The target, a putative gamma-glutamylcyclotransferase from Pseudomonadota (possibly a single domain of it): MRFFFYGTLLDPDVTALVLGRRMAPGMFQRAILPGHARWRVQGGSYPIVVPDARAEVVGAVVSGLSQRDIERLARYEGPGYRIAPLKVKLGGVTTVVSVFEPVKSRLQPSRDVWDLHQWQLQAKRAFISRVRAALSAPPAYSRP

The starting design, a 94-residue minibinder: MRSYRSFQKIDSHLPIDSDGLRLGMEASALGEEAIERFDGDVAEAKRRFQRQVEALIREYAARNPAEAAEAFARLLLRMRDFIFALLEERARAR

Folding the sequences together gives this model.
């Protein structure tokens, strides 16, 4: 099962924190999600992706994840997420992969395009601090 | 911190339990194998993958609640339809 990442999980320090190890660079492959645009979420620093027939999102496909790795990613996404299939371009080839999405969300896109490098400069340090705290919390069934 | 649902309404998803993840990973690997091993016989490739999908759906349903089994089935059938479309594309590209 291969996963498409388009947001904070593109950052190698975030993935290392969530998975408990550094991922080999070759496990990440550049991929394109066609017909979508990536915006910063209103009231947050992380992205959402919305349908936009004239746009595309550059992200990565990650291979070689174990079942335990996927469970850790699921904990990072939190309660109310789900795994869904997705078509992406990988090396120019349409490929079926998986993605984590919330089941229901009141999140809305801002008017700001979300950019990984800008997020890394402006928001990453505080974000990693919050993720570290959340991963130290009790099991998911006791979390809000 | 959450990821926002942004692609489309999802009426198919993989249950985040041990069986759902294990069987979903197996379905993904079988779909990749179907594409890699494709030899031009679209109808046979589809029949083989359909039987594999149905077997995984039955295995999950035998051990899990009906609501979760319905979600698992919808995800696997959506994945199947994606693989069927890719098999057809491969046949045309020659």
């Amino acid at each position: 099962m291969r996963f498409f990442f388009y947001g904070t999980l593109l950052d190698p320090d975030v993935t290392a924190l969530v998975l408990g190890r550094r991922m080999a660079p070759g496990m990440f492959q550049r991929a394109i999600l066609p017909g979508h645009a990536r915006w910063r979420v209103q009231g947050g620093s992380y992205p959402i992706v919305v349908p936009d027939a004239r746009a595309e999102v550059v992200g990565a496909v990650v291979s070689g994840l174990s079942q335990r790795d996927i469970e850790r990613l699921a904990r990072y996404e939190g309660p109310g997420y789900r795994i869904a299939p997705l078509k992406v371009k990988l090396g120019g080839v349409t490929t079926v992969v998986s993605v984590f999405e919330p089941v229901k969300s009141r999140l809305q896109p801002s008017r700001d395009v979300w950019d990984l490098h800008q997020w890394q400069l402006q928001a990453k340090r505080a974000f990693i601090s919050r993720v570290r705290a959340a991963l130290s919390a009790p099991p998911a069934y006791s979390r809000p | 911190m959450r990821s926002y649902r942004s692609f489309q309404k999802i009426d198919s998803h993989l249950p985040i339990d041990s069986d759902g993840l294990r069987l979903g990973m197996e379905a993904s690997a079988l779909g990749e194998e179907a594409i890699e091993r494709f030899d031009g016989d679209v109808a046979e490739a589809k029949r083989r993958f359909q039987r594999q999908v149905e077997a995984l759906i039955r295995e999950y349903a035998a051990r899990n609640p009906a609501e979760a089994a319905e979600a698992f089935a919808r995800l696997l059938l959506r994945m199947r339809d994606f693989i069927f479309a890719l098999l057809e594309e491969r046949a045309r590209a020659r």

Nothing here was measured; every structure and outcome was predicted.

The site centred on the target's strand residues Arg82 to Lys87 and Thr94 to Val96, the helix carrying Gln67, Ile70 and Glu71, and the amino terminus. The binder's helix 3 lay against the strands, while its helix 1 met the target helix, Met1 and Arg2. The binder's long opening loop also reached the target, with its Leu14 hydrogen bonded, backbone to backbone, to target Ile83. Each mutant was built on and compared with the best design so far, called the reference.

The first mutant combined I10G and L75Y, and predicted binding was much stronger afterwards. Binder Leu75, on helix 3, had rested only on target Pro85. Tyrosine spread across target Ile83, Ala84 and Pro85 and hydrogen bonded to Ser98. In the loop, glycine gave up Ile10's contacts with target Arg82, Ala84 and Glu101. The binder shifted, bringing its Ile16 against target Ala74. A broad ring covering more of the strand plausibly explained the gain, although neither mutation was tested alone. Both were carried forward.

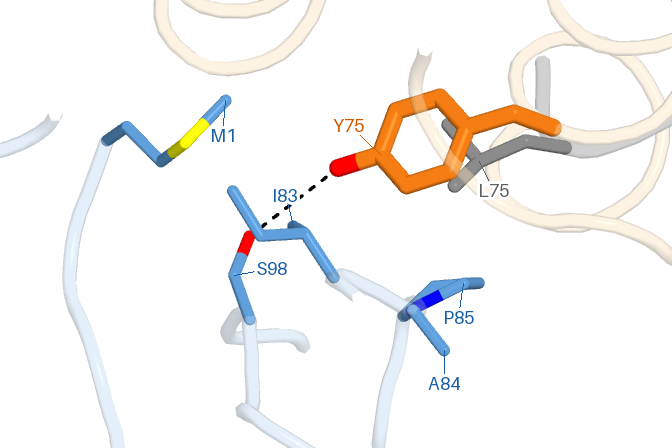
L75Y beside target Met1, Ile83, Ala84, Pro85 and Ser98, with the old side chain in gray, the new one in orange and target residues in blue. The close-ups each come from a single predicted structure, whose polar contacts are dashed; a bond that most other predictions lack is treated as absent in the text.

Compared with this reference, the binder carrying D81R and A85E showed a gain in predicted affinity. Both positions lay on helix 3, and neither had made a lasting contact. Arg81 still made none, but as the binder shifted, its Glu85 formed a salt bridge with target Lys87. Placing an acid beside that lysine was the likelier source of the gain, though Arg81 could have contributed. This mutant became the reference.

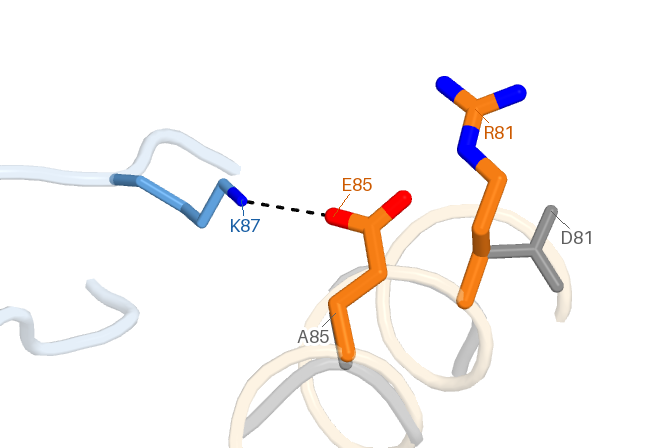
A85E and D81R, with target Lys87.

Judged against the reference, the M1I and Y75S mutant had a far looser modelled hold on the target. Binder Met1 had only grazed target Tyr76, so isoleucine had little contact to lose. Ser75, however, lost the tyrosine's strand packing and hydrogen bond, merely brushing target Arg82 in a different binding arrangement. Removing the ring was the more probable cause, and neither mutation was kept.

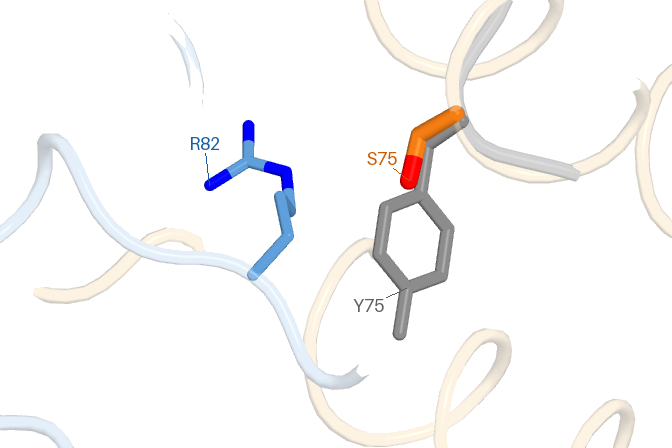
Y75S near target Arg82, with the old binder superimposed on the new pose.

With I83F and E85Q, the complex was expected to form about as readily as before. Binder Phe83 rested on target Val96, as isoleucine had, and binder Gln85 exchanged the salt bridge to target Lys87 for a hydrogen bond. A neutral polar partner may therefore have sufficed for that lysine. The reference was retained.

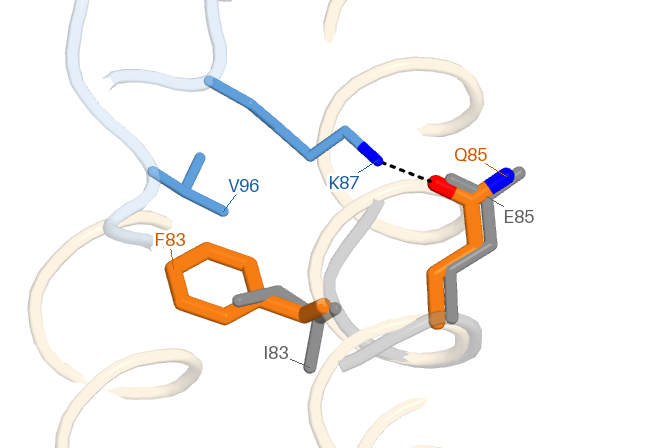
E85Q and I83F, with target Lys87 and Val96.

The P65G and F82L mutant was predicted to bind about equally well and was not adopted. Binder loop position 65 had no stable contact either way, while Leu82 covered the same target residues as phenylalanine: Pro85, Leu86, Lys87 and Val96. Elsewhere, binder Glu89 gained a salt bridge to target Lys87, binder Leu21 left target Ile70, and binder Tyr75 lost its bond to target Ser98. An aromatic ring seemed optional at position 82.

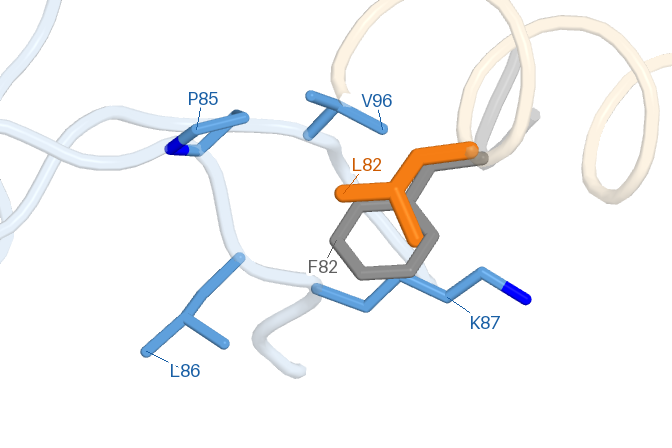
F82L against target Pro85, Leu86, Lys87 and Val96.

Computed binding after Y4Q and F82Y was about the same, so the reference stood. Binder position 4 remained free of the target, and Tyr82 preserved the phenylalanine's contacts despite a shift of the binder. This patch apparently had room for a hydroxyl but offered no evident reward for it.

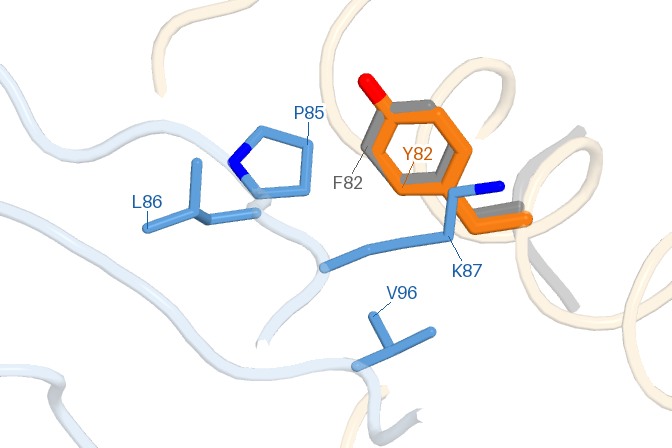
F82Y against target Pro85, Leu86, Lys87 and Val96.

Relative to the reference, the binder carrying F7W and E85D showed essentially no change in predicted affinity. Binder Phe7 had touched the target in the starting design but no longer did so steadily. Tryptophan reached target Tyr6, Val49, Val99 and Glu101, and binder Tyr4 picked up target Val50 and Pro109. The shorter Asp85 kept the salt bridge to target Lys87. The added loop contacts were either worth little or offset by another change, and the pair was set aside.

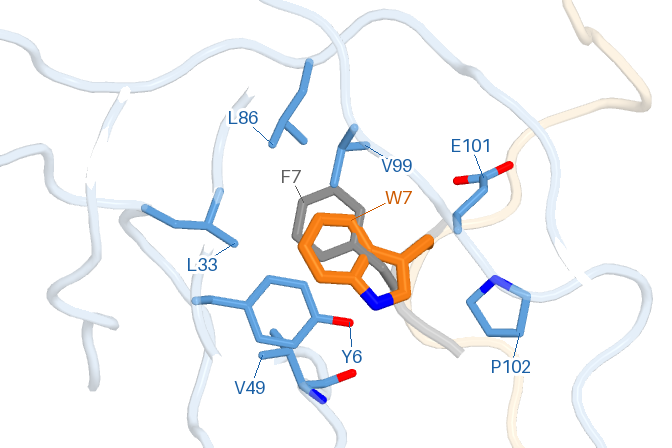
F7W among target Tyr6, Leu33, Val49, Leu86, Val99, Glu101 and Pro102.

The modelled hold of the R5T and F7D mutant was neither firmer nor looser than that of the reference, which stayed in place. Binder Thr5 just grazed target Arg106, and Asp7 found no lasting partner. Tolerance of a charge in place of a ring suggested that this part of the loop contributed little.

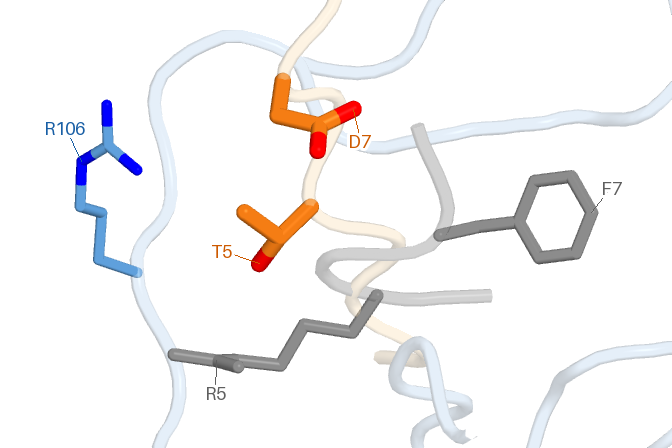
R5T and F7D near target Arg106, with the old binder superimposed on the new pose.

After M1L and F7L, the complex was predicted to form about as readily. The binder shifted and lost the faint touch of its Met1 on target Tyr76, and neither leucine settled on the target. This again fitted a loosely engaged start to the chain. Neither mutation was retained.

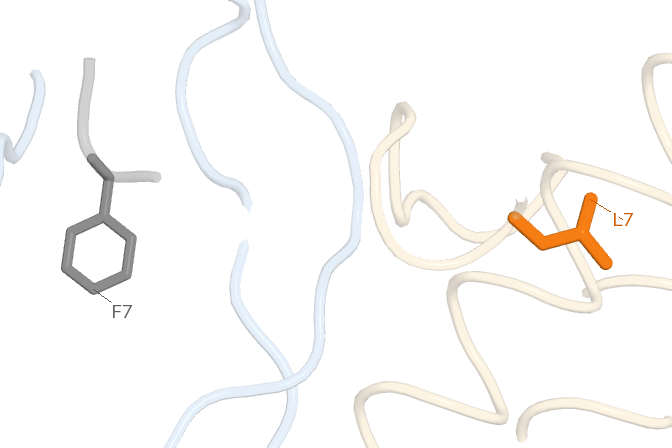
F7L, with the old binder overlaid on the new pose and no target residue near enough to draw.

The H13R and Y75Q mutant bound far worse in the prediction and was dropped. The binder sat differently, with its Arg13 on target Ala137, Pro139 and Ala140, whereas His13 had leaned on target Arg82. Binder Gln75 hydrogen bonded to the backbone of target Ile83 but lost the tyrosine's packing and its bond to target Ser98. As with serine, a polar side chain seemed a poor substitute for the ring, although H13R may have shared the blame.

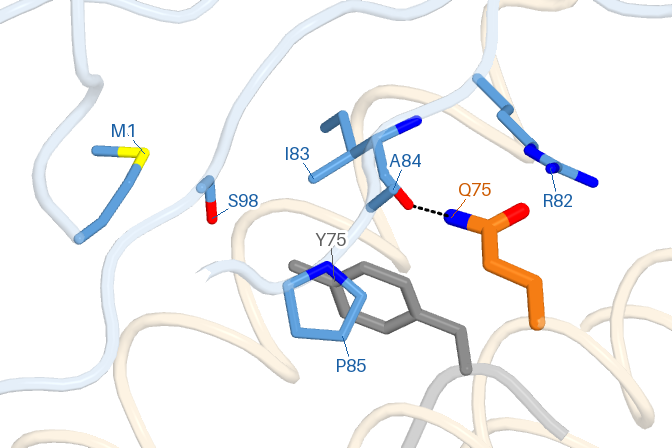
Y75Q, with target Met1, Arg82, Ile83, Ala84, Pro85 and Ser98.

Predicted binding after S3D and Y4F was about the same, leaving the reference unchanged. Neither loop position held on to the target before or after. A salt bridge in the reference, between binder Asp11 and target Arg82, disappeared without evident cost, which suggested that it was dispensable.

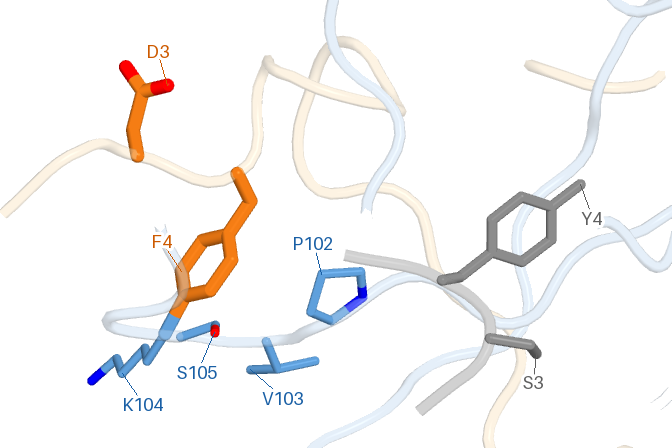
Y4F and S3D near target Pro102, Val103, Lys104 and Ser105, with the old binder overlaid on the new pose.

Compared with the reference, the binder carrying R5S and M79D showed a loss of computed affinity and was not kept. Ser5, like arginine, made no lasting contact. On helix 3, Asp79 skimmed target Pro85 and Val96 just as methionine had, but the binder shifted and its Tyr75 lost the bond to target Ser98. A charge beside that nonpolar patch may have been costly, since a carboxylate gives up its surrounding water reluctantly.

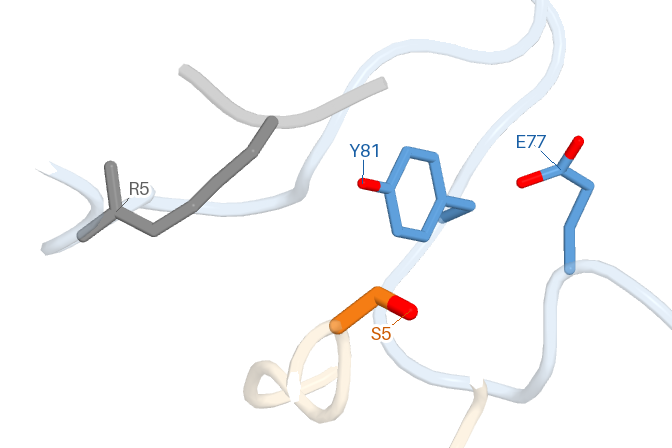
R5S near target Glu77 and Tyr81, with the old binder superimposed on the new pose.

Judged against the reference, M1I with R5V left the predicted hold about as firm. Binder Ile1 lost the glancing contact with target Tyr76, and binder Val5 only brushed target Ile48, Val49 and Pro102. Such light nonpolar contacts probably buried too little surface to matter, and the mutations were not carried on.

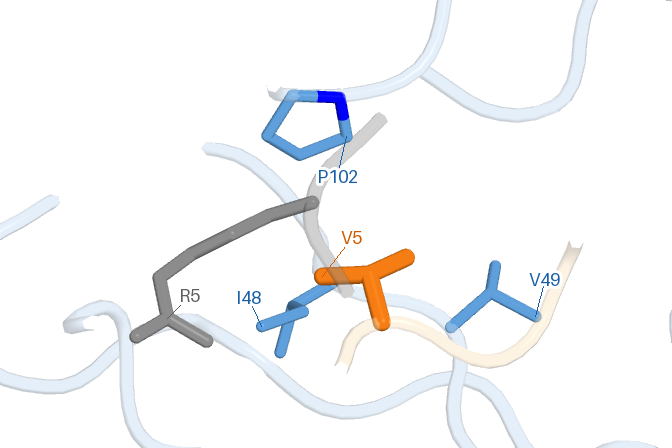
R5V near target Ile48, Val49 and Pro102, with the old binder superimposed on the new pose.

With R5G and I16S, the complex was expected to form about as readily, and the reference remained. Gly5 had no contact to lose, but Ser16 gave up the isoleucine's packing against target Ala74 and Ile83. The binder shifted, losing its Asp11 salt bridge and Tyr75 hydrogen bond while its His13 gained target Glu101. The contacts did not readily explain why these losses cost so little.

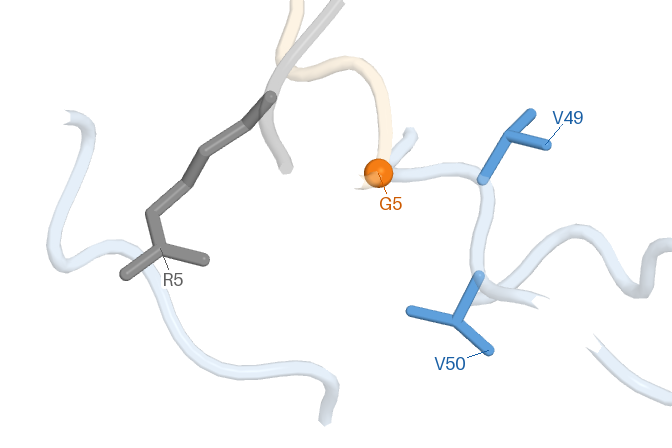
R5G near target Val49 and Val50, with the old binder overlaid on the new pose.

The M79I and I83F mutant was predicted to bind worse and was discarded. In an altered binding arrangement, binder Ile79 pressed on target Pro85, and binder Phe83 on target Pro85 and Val96. Because I83F had been tolerated alongside E85Q, suspicion fell on the β-branched Ile79, or on crowding between two new side chains a helical turn apart.

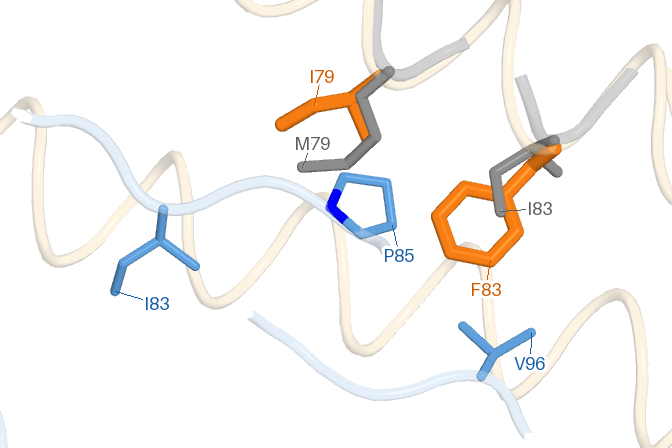
I83F and M79I beside target Ile83, Pro85 and Val96, with the old binder overlaid on the new pose.

Modelled binding after L14A and L86Y was much weaker. Binder Leu14 had nestled against target Met1 and Ile83 while pairing with the latter's backbone, and alanine kept none of this. On helix 3, Tyr86 stayed on target Thr94 and hydrogen bonded to its backbone, but left target Val96. The binder also lost its Asp11 and Tyr75 polar bonds, and its Arg78 moved near the likewise positive target Arg82. Either leucine could have been an anchor, and both stayed in the reference.

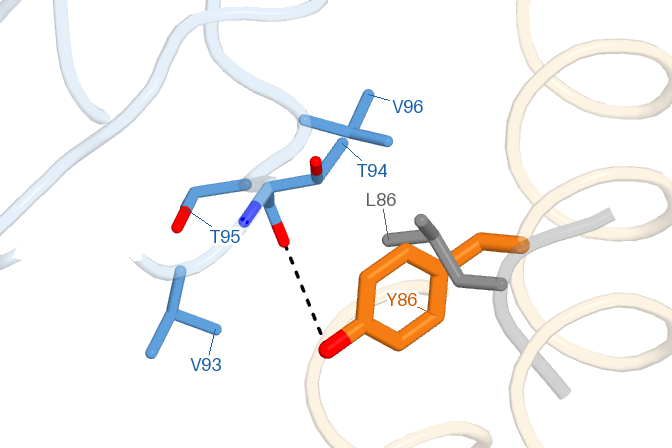
L86Y beside target Val93, Thr94, Thr95 and Val96.

Relative to the reference, the binder carrying L21H and F82Y showed a large loss of predicted affinity and was rejected. On helix 1, Leu21 had spanned target Gln67, Ile70 and Glu71, whereas histidine reached only Gln67. Binder Ser18 lost its backbone hydrogen bond with that glutamine, and binder Asp11 its salt bridge. Since Tyr82 kept its contacts and had been tolerated earlier, the likelier cause was a polar ring fitting poorly where leucine had met target Ile70.

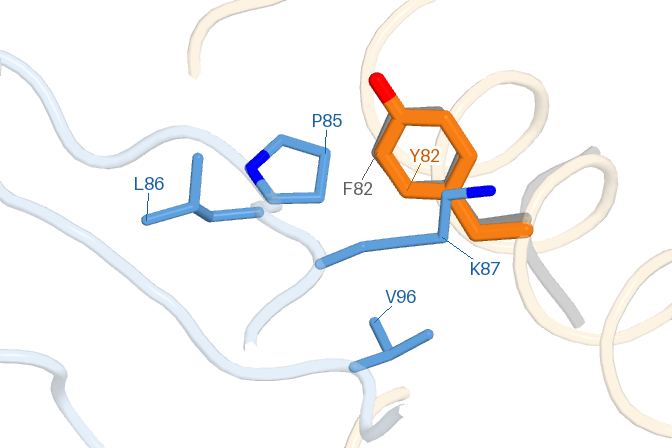
F82Y, with target Pro85, Leu86, Lys87 and Val96.

The Y4K and S28I mutant had a far looser computed hold than the reference and was not kept. Binder Lys4 made no stable contact, and Ile28, on helix 1, touched target Met1 as serine had. The binder shifted, however, and its Leu86 came off target Val96. The bulkier isoleucine may have pushed the binder out of position, but the contacts alone did not account for so large a loss.

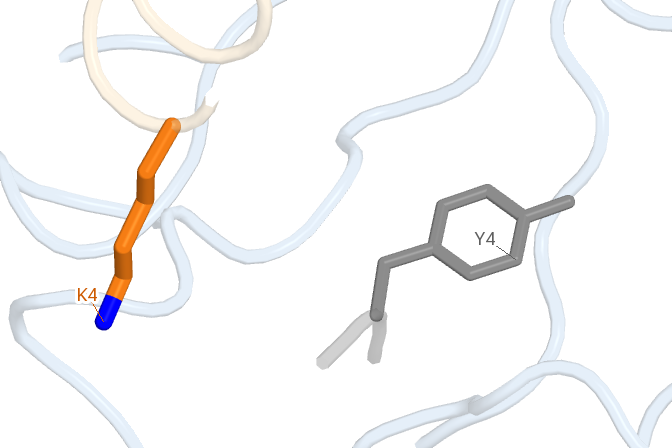
Y4K, with the old binder overlaid on the new pose and no target residue near enough to draw.

The best design overall carried I10G, L75Y, D81R and A85E, and was predicted to bind far better than the start, with a confidently modelled interface: MRSYRSFQKGDSHLPIDSDGLRLGMEASALGEEAIERFDGDVAEAKRRFQRQVEALIREYAARNPAEAAEAFARYLLRMRRFIFELLEERARAR

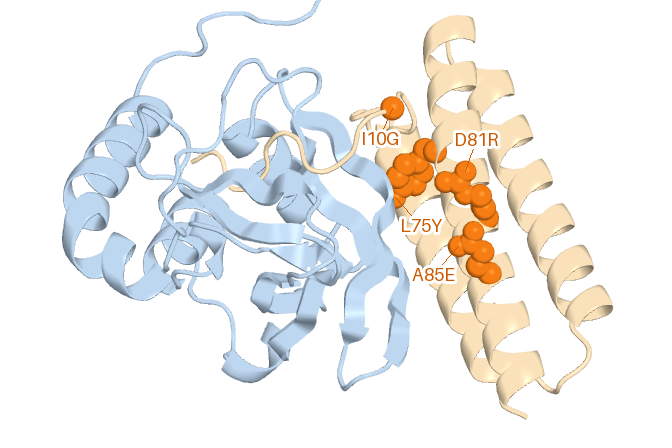
The whole final complex, with the target in pale blue, the binder in pale orange and side chains that differ from the start as orange spheres.

Taken together, the predictions favored a binder that covered the target's strands with broad, largely nonpolar side chains from helix 3. Because mutations came in pairs, each position's role remained an inference. The best supported choice was tyrosine at binder position 75, over target Ile83 to Pro85, where the ring seemed to matter more than the hydrogen bond. Binder position 82 accepted phenylalanine, leucine or tyrosine, while binder Ile83 and Leu86 covered target Val96. At binder position 85, glutamate, aspartate or glutamine could partner target Lys87.

Beyond helix 3, the predictions favored keeping binder Leu14 against target Met1 and Ile83, binder Leu21 against the target helix, and the small binder Ser28 beside target Met1. The binder changes to avoid were those found in the poorer mutants: serine or glutamine at 75, aspartate or isoleucine in place of Met79, histidine at 21, isoleucine at 28, and alanine at 14 together with tyrosine at 86. Varying the binder's first seven residues brought no predicted gain, even when it added contacts.